An isoleucine in a loop marks the middle of this site on uL24, a protein of the large ribosomal subunit from Mycoplasmatota, where a small hydrophobic patch is bordered by lysines and arginines. The structures and binding effects described here were all computed, not measured.

Target sequence (possibly one domain of the protein): MQRIKKGDKVVIIAGKHKQKTGIVLQVFVKEQRAIVEGINMVKRHTKENAQNQKGGIIEKEAPIHLSNLALLDHKAKDVRPVKVKYGTDPKTNKKVRLSRKTNNLVGGQ

Starting design, a 77-residue minibinder: DPYRYFKRQYRRFKRAARRLRRNEEFMFLKDAFGYLLDIYRDLLESEENNPEALYETKRRLEEVERDLNEIIREAEQ

Computed backbone of the complex, before any changes:
Amino acid sequence: MQRIKKGDKVVIIAGKHKQKTGIVLQVFVKEQRAIVEGINMVKRHTKENAQNQKGGIIEKEAPIHLSNLALLDHKAKDVRPVKVKYGTDPKTNKKVRLSRKTNNLVGGQ
Amino acid sequence: DPYRYFKRQYRRFKRAARRLRRNEEFMFLKDAFGYLLDIYRDLLESEENNPEALYETKRRLEEVERDLNEIIREAEQ
């Protein structure tokens, strides 16, 4: 069961990035981690190779454990986590994630 | 029973919210605790065995609990 998906708007629950928000770029289901745009940036050395004669330093997002991410209501202006339930979209007959409080769709979908 | 313990703590935090409703950090963390508590319950009730997710969710609940208790303690000073 995938609670957090690519494209979801999420908030960080704890640690140095607490209360920061961002869009999920990628989910690593096996590791239970996700990449969130612009959050948890780290520096990485790139290898020298035939296409890149000289290595360099780049910044990229490091994965964040899914237990530290909470879904945000797409339409809400605050950054508070929303409790979700599952429903079925009557137009498409597809399973969707809904806010328990507002019945709005949650995440980026 | 960790779930019963966390559920009691969540009720305590909701009561404290009456005094702390203007403290944005407290209100955020209280909602985060409730969110994590639902996930923890769902993992315990799942037929799928996922001990890593259960362990990490429990750890996060404990971390948020400590932060909430600290805010309550500071407000009592």

The binder's second helix laid Phe28, Ala32 and Leu36 against target Ile13, while its third helix reached target Ala14, Lys18, His65, Ser67 and Asn68. Each variant was built on the incumbent, the best design up to that point.

## Variant 1

Owing to M27G+F28A+L36Y, the modelled complex weakened greatly. Binder Met27 had rested on target Arg80, Phe28 on Val11, Ile13, Gln19, Val79 and Pro81, and Leu36 on Ile13. The variant could not be placed reliably. Lost hydrophobic surface, a helix-loosening glycine or a crowded tyrosine could each have contributed, and the starting design was kept.

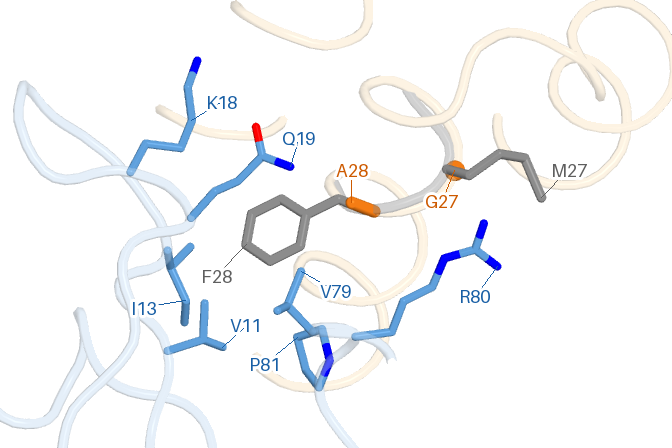
F28A and M27G laid onto the earlier pose near target Ile13, Arg80 and Pro81, with old side chains gray, new ones orange and target residues blue. Here and below, any dashes link polar atoms that lie close in one sampled model; only those that persist from model to model count as bonds in the text.

## Variant 2

G34D was predicted to bind better than the incumbent. Gly34, in the second helix, had only grazed target Lys83, whereas the aspartate lay against that lysine and formed a salt bridge with it. The added charge pair probably explained the gain, and the change was carried forward.

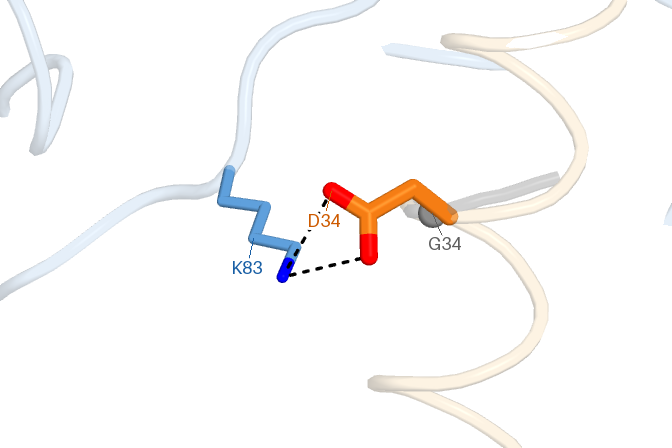
G34D beside target Lys83.

## Variant 3

With E56Q, the binder was expected to be on par with the incumbent. Both side chains at this third-helix position rested on target His65, suggesting that the contact needed no charge. Binder Glu63 gained a hydrogen bond to the backbone of target Gly15, but Glu56 stayed.

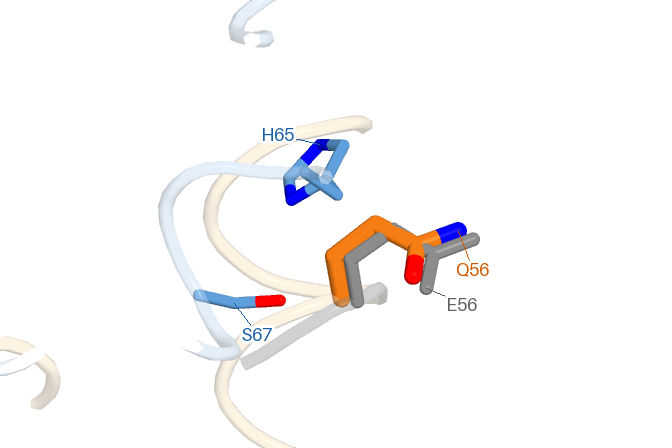
E56Q near target His65 and Ser67.

## Variant 4

The computed effect of E52D was neutral. Glu52, in the third helix, had just brushed target Glu31, and the shorter aspartate made no lasting contact. Little was there to lose, and the change was not adopted.

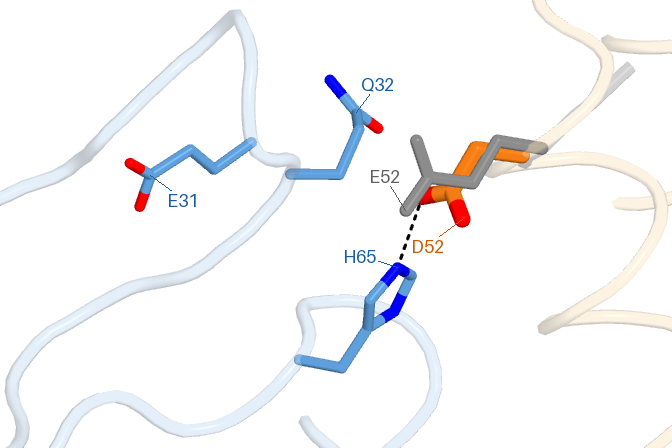
E52D near target Glu31, Gln32 and His65.

## Variant 5

E45R+N49P+E52D was predicted to enhance affinity and became the incumbent. Position 45 in the second helix and position 49 in the following loop had no steady target contact before or after. This time, however, Asp52 hydrogen-bonded to target His65, and binder Asn50 and Ala53 settled against target Gln32. Since E52D alone had been neutral, the proline or arginine may have repositioned this end of the binder, though their shares could not be separated.

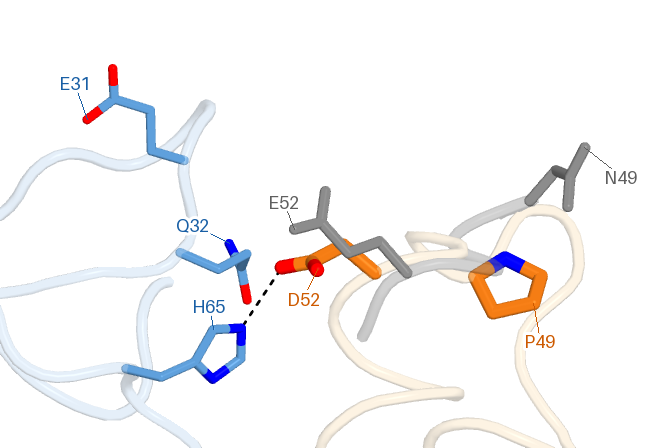
E52D and N49P with target Glu31, Gln32 and His65.

## Variant 6

With A32M+I39D+R41W, all in the second helix, the predicted complex became much weaker. Met32 reached beyond target Ile13 to Val11 and Pro81, Asp39 added a salt bridge to its contact with target Arg3, and Trp41 removed a like charge near target Arg100 while making no steady contact itself.

These looked like gains, but binder Glu24 lost its hydrogen bond to Gln19, Phe28 left Pro81 and Tyr35 left Lys83. The methionine may have wedged the helix away, although no single change could be blamed. None was kept.

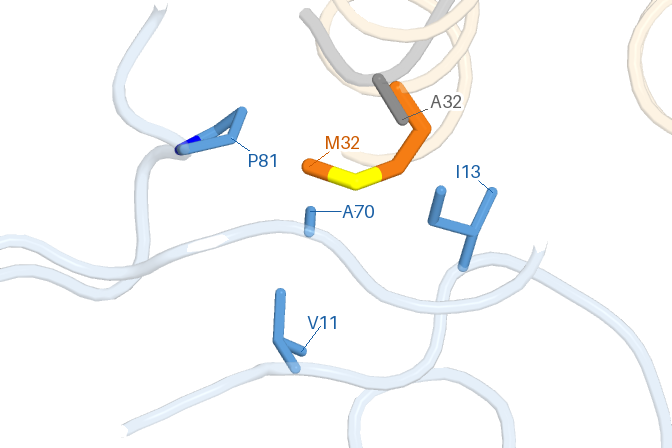
A32M among target Val11, Ile13, Ala70 and Pro81.

## Variant 7

F28Q came out level with the incumbent in predicted binding. Of the phenylalanine's broad footprint around target Ile13, the glutamine retained only Val79. Polar links from binder Glu24, Glu25 and Tyr35 also disappeared, and binder Arg41 approached the like charge of target Arg3. The contacts did not explain why this cost so little. Phe28 remained.

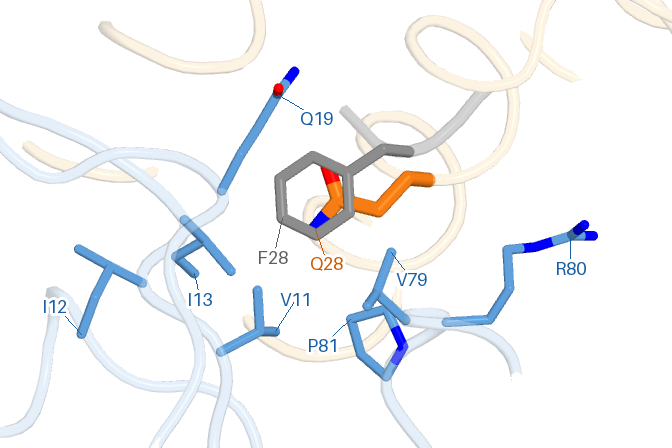
F28Q near target Val11, Ile13, Gln19, Val79 and Pro81.

## Variant 8

E24N+Y35D+D67Q likely made a poorer binder, according to the prediction, and was dropped. In the second helix, Asn24 gave up the glutamate's hydrogen bond to target Gln19 and salt bridge with Arg80. Tyr35 had covered target Arg3, Ala70, Pro81, Val82 and Lys83, with hydrogen bonds to Arg3 and the Leu71 backbone, but Asp35 hardly reached that surface.

In the third helix, Gln67 reduced a salt bridge with target Lys18 to a hydrogen bond. Binder Asp38 also switched its salt bridge from Arg100 to Lys83. Lost packing and lost charge pairs were both plausible causes.

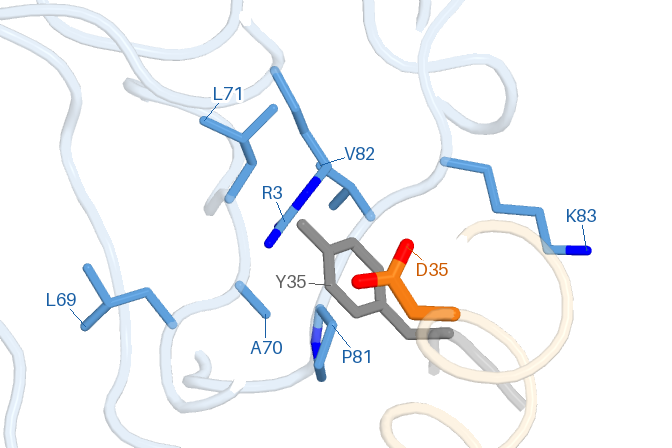
Y35D near target Arg3, Ala70, Pro81, Val82 and Lys83.

## Variant 9

E56H was computed to be neutral for binding and was not kept. Histidine lay on target His65 as glutamate and glutamine had, again suggesting a tolerant position. Binder Arg60 gained a hydrogen bond to target Asn68, while Glu24 lost its bond to Gln19.

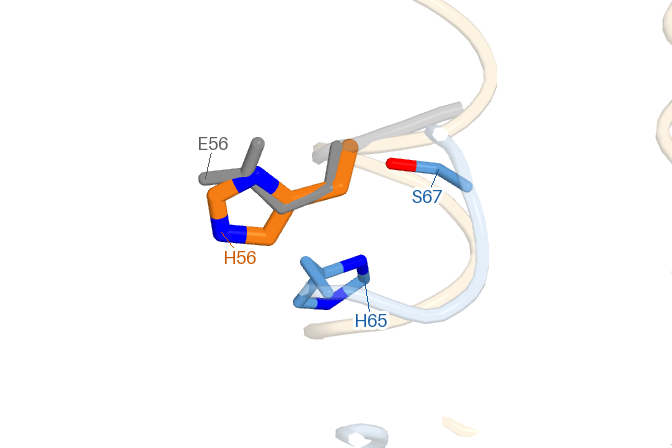
E56H near target His65 and Ser67.

## Variant 10

D34K was predicted to reduce affinity sharply. The lysine still touched target Lys83, but a salt bridge had given way to two positive charges side by side. Binder Tyr35 lost its contact with Lys83, and Asp38 its salt bridge with Arg100. Together with G34D, this pointed to charge as the deciding property at position 34, and Asp34 stayed.

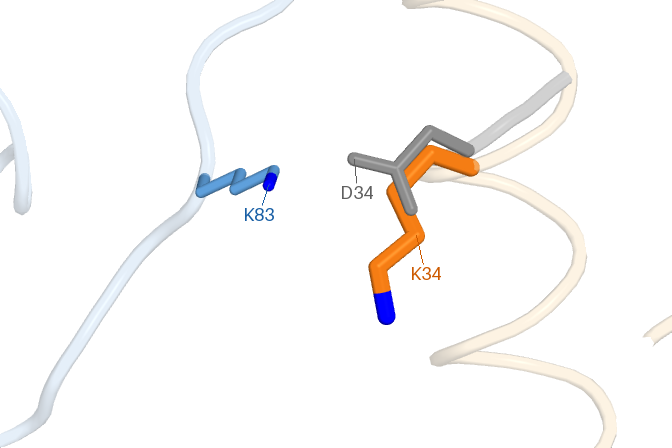
D34K beside target Lys83.

## Variant 11

After L36N, the modelled complex held about as well as before. The leucine's packing on target Ile13 was exchanged for a hydrogen bond to the backbone of target Ser67, and the two may have roughly balanced. Leu36 was retained.

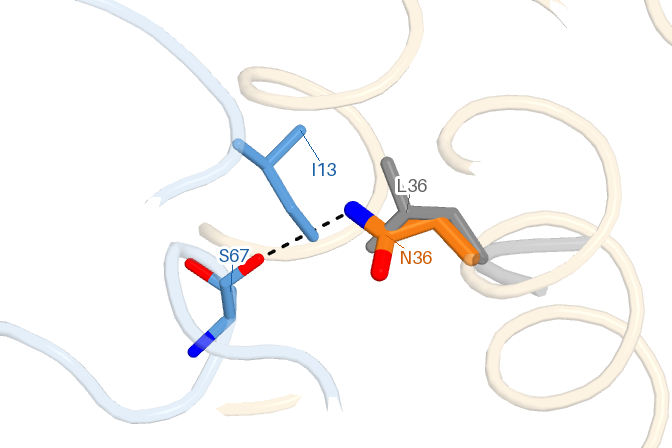
L36N with target Ile13 and Ser67.

## Variant 12

D52L fell below the incumbent in predicted binding and was discarded. The leucine lay against target Glu31 and Gln32 but could not hydrogen-bond to His65, and binder Tyr35 lost its bond to the Leu71 backbone. A greasy side chain seemed a poor trade on this polar surface.

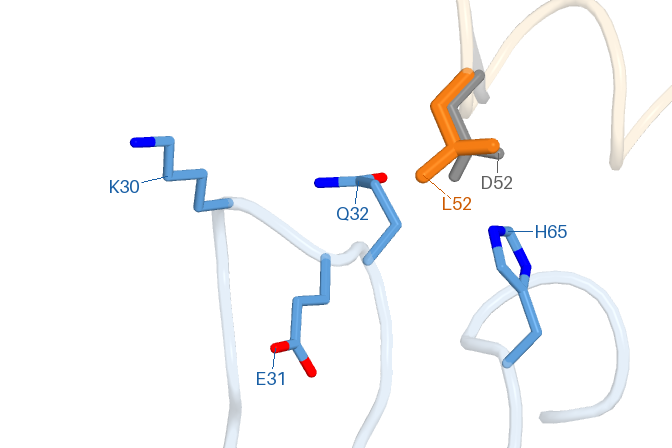
D52L near target Lys30, Glu31, Gln32 and His65.

## Variant 13

A binder carrying D52N was expected to match the incumbent. Asparagine preserved the hydrogen bond to target His65, suggesting that this bond mattered more than the charge. Binder Arg60 and Glu63 gained hydrogen bonds to target Asn68 and the Gly15 backbone, while Glu24 lost its bond to Gln19. Asp52 stayed.

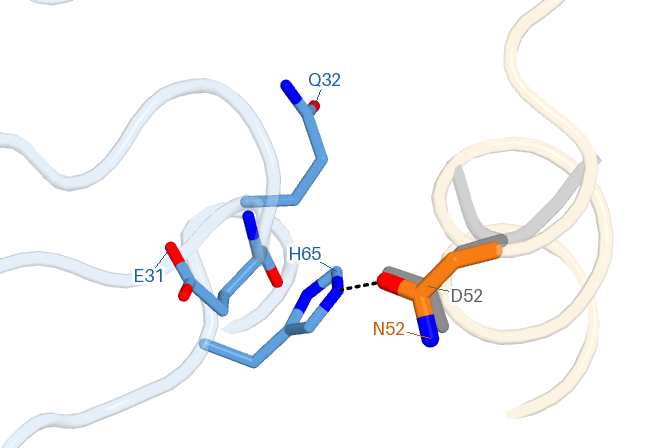
D52N near target Glu31, Gln32 and His65.

## Variant 14

E24D had a neutral predicted effect and was not adopted. The shorter acid only skimmed target Gln19, giving up both the hydrogen bond there and the salt bridge with Arg80. These links at the edge of the interface apparently contributed little.

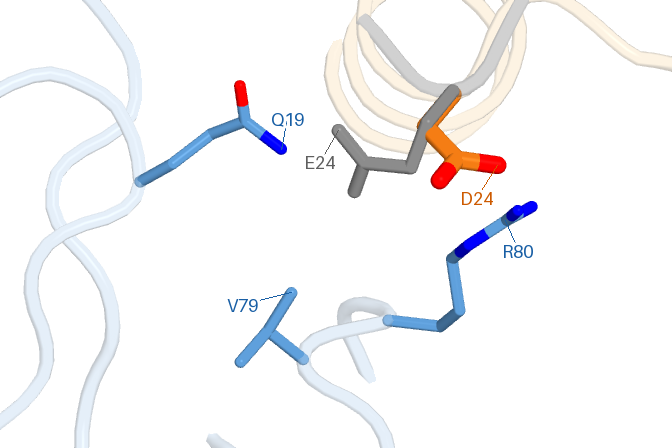
E24D near target Gln19, Val79 and Arg80.

## Variant 15

M27Q+E56G+R60P was computed to lower affinity severely and was dropped. Binder Met27 had by now only light contact with target Arg80, Glu56 had rested on His65, and Arg60 had lain against Ser67 and Asn68, hydrogen-bonding to the serine. No dependable binding arrangement emerged for the variant. Glycine and proline both destabilize helices, so damage to the third helix was a plausible cause.

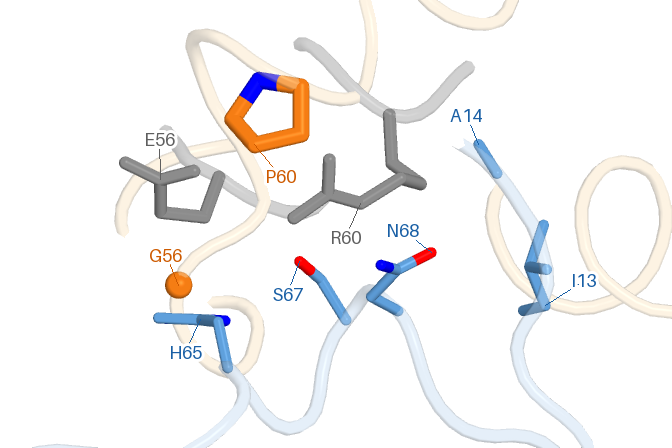
R60P and E56G laid onto the earlier pose near target His65, Ser67 and Asn68.

## Variant 16

Owing to Y35L, the modelled complex strengthened, and this variant became the incumbent. Leucine gave up both of the tyrosine's hydrogen bonds and touched only target Ala70 and Lys83. However, binder Asp31 now reached target Pro81, Asp38 gained a salt bridge with Lys83, and Arg41 was no longer close to Arg100, although Asn50 left Gln32. A smaller side chain that was still hydrophobic may have let the helix seat better.

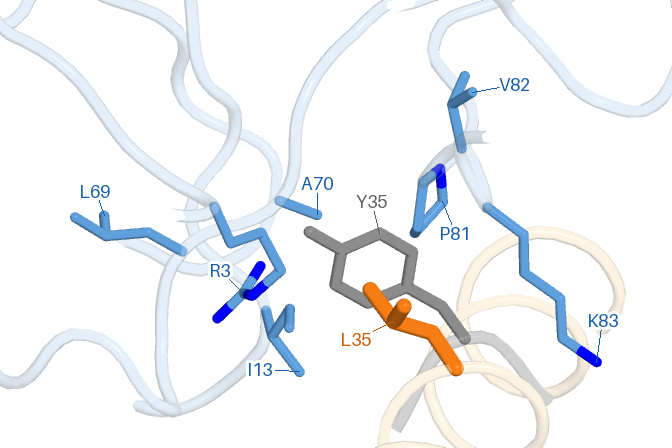
Y35L among target Arg3, Ala70, Pro81, Val82 and Lys83.

## Variant 17

Predicted binding placed M27Q level with the incumbent. Glutamine leaned on target Arg80, which methionine had scarcely touched, but Met27 was kept. This tolerance suggested that the collapse of variant 15 came from its third-helix changes.

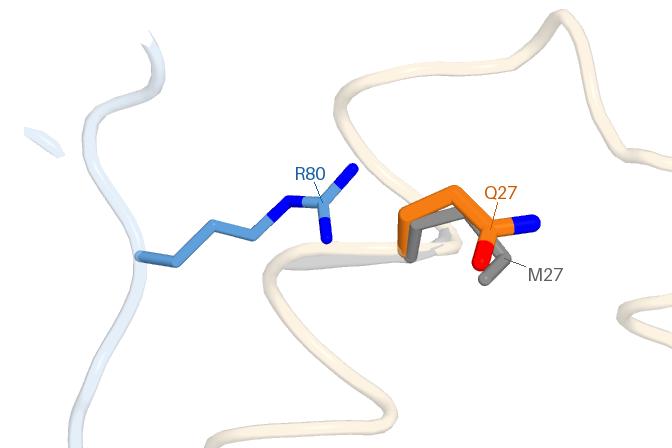
M27Q beside target Arg80.

## Variant 18

With A32Y, the binder was predicted to be far poorer than the incumbent. Ala32 had sat directly on target Ile13, and with tyrosine there, no credible placement was found. The ring probably could not fit between helix and target, consistent with the poor result of the variant containing A32M. Ala32 stayed.

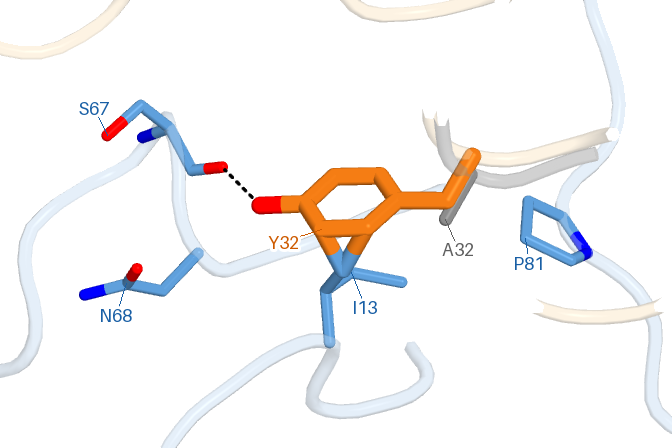
A32Y with target Ile13, Ser67, Asn68 and Pro81.

## What the target wants

The best design came from variant 16 and carried G34D+Y35L+E45R+N49P+E52D. It was predicted to bind far better than the starting design, with a confidently modelled interface.

Final design: DPYRYFKRQYRRFKRAARRLRRNEEFMFLKDAFDLLLDIYRDLLRSEEPNPDALYETKRRLEEVERDLNEIIREAEQ

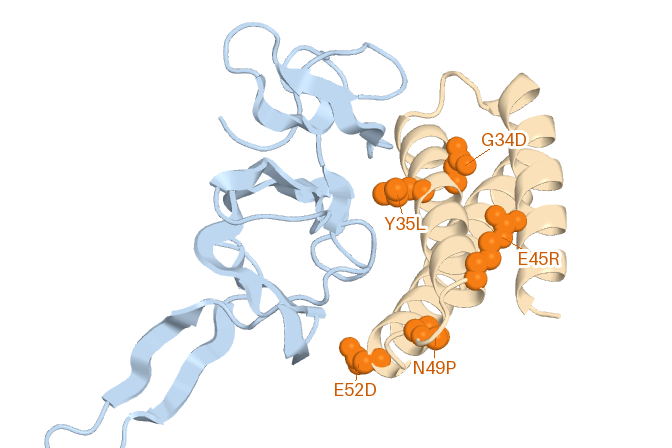
The final complex, with the target pale blue, the binder pale orange and side chains that differ from the start as orange spheres.

The predictions favored a second helix lying close to the hydrophobic patch, with a small residue at binder position 32 over target Ile13 and leucine rather than tyrosine at 35, against Ala70. Phe28 and Leu36 completed the patch, though each tolerated an amide replacement. An acid was favored at 34, facing target Lys83. Binder Glu25, Asp31, Asp38 and Asp67 also paired with the basic rim, but were never tested singly.

On the third helix, the predictions favored a short hydrogen-bonding side chain at 52 for target His65, in the company of Arg45 and Pro49. Arg60 held Ser67 and Asn68, while positions 24, 27 and 56 accepted the polar replacements tried alone. The choices to avoid were bulk at 32, positive charge at 34, leucine at 52 and, probably, glycine or proline within the contacting helices.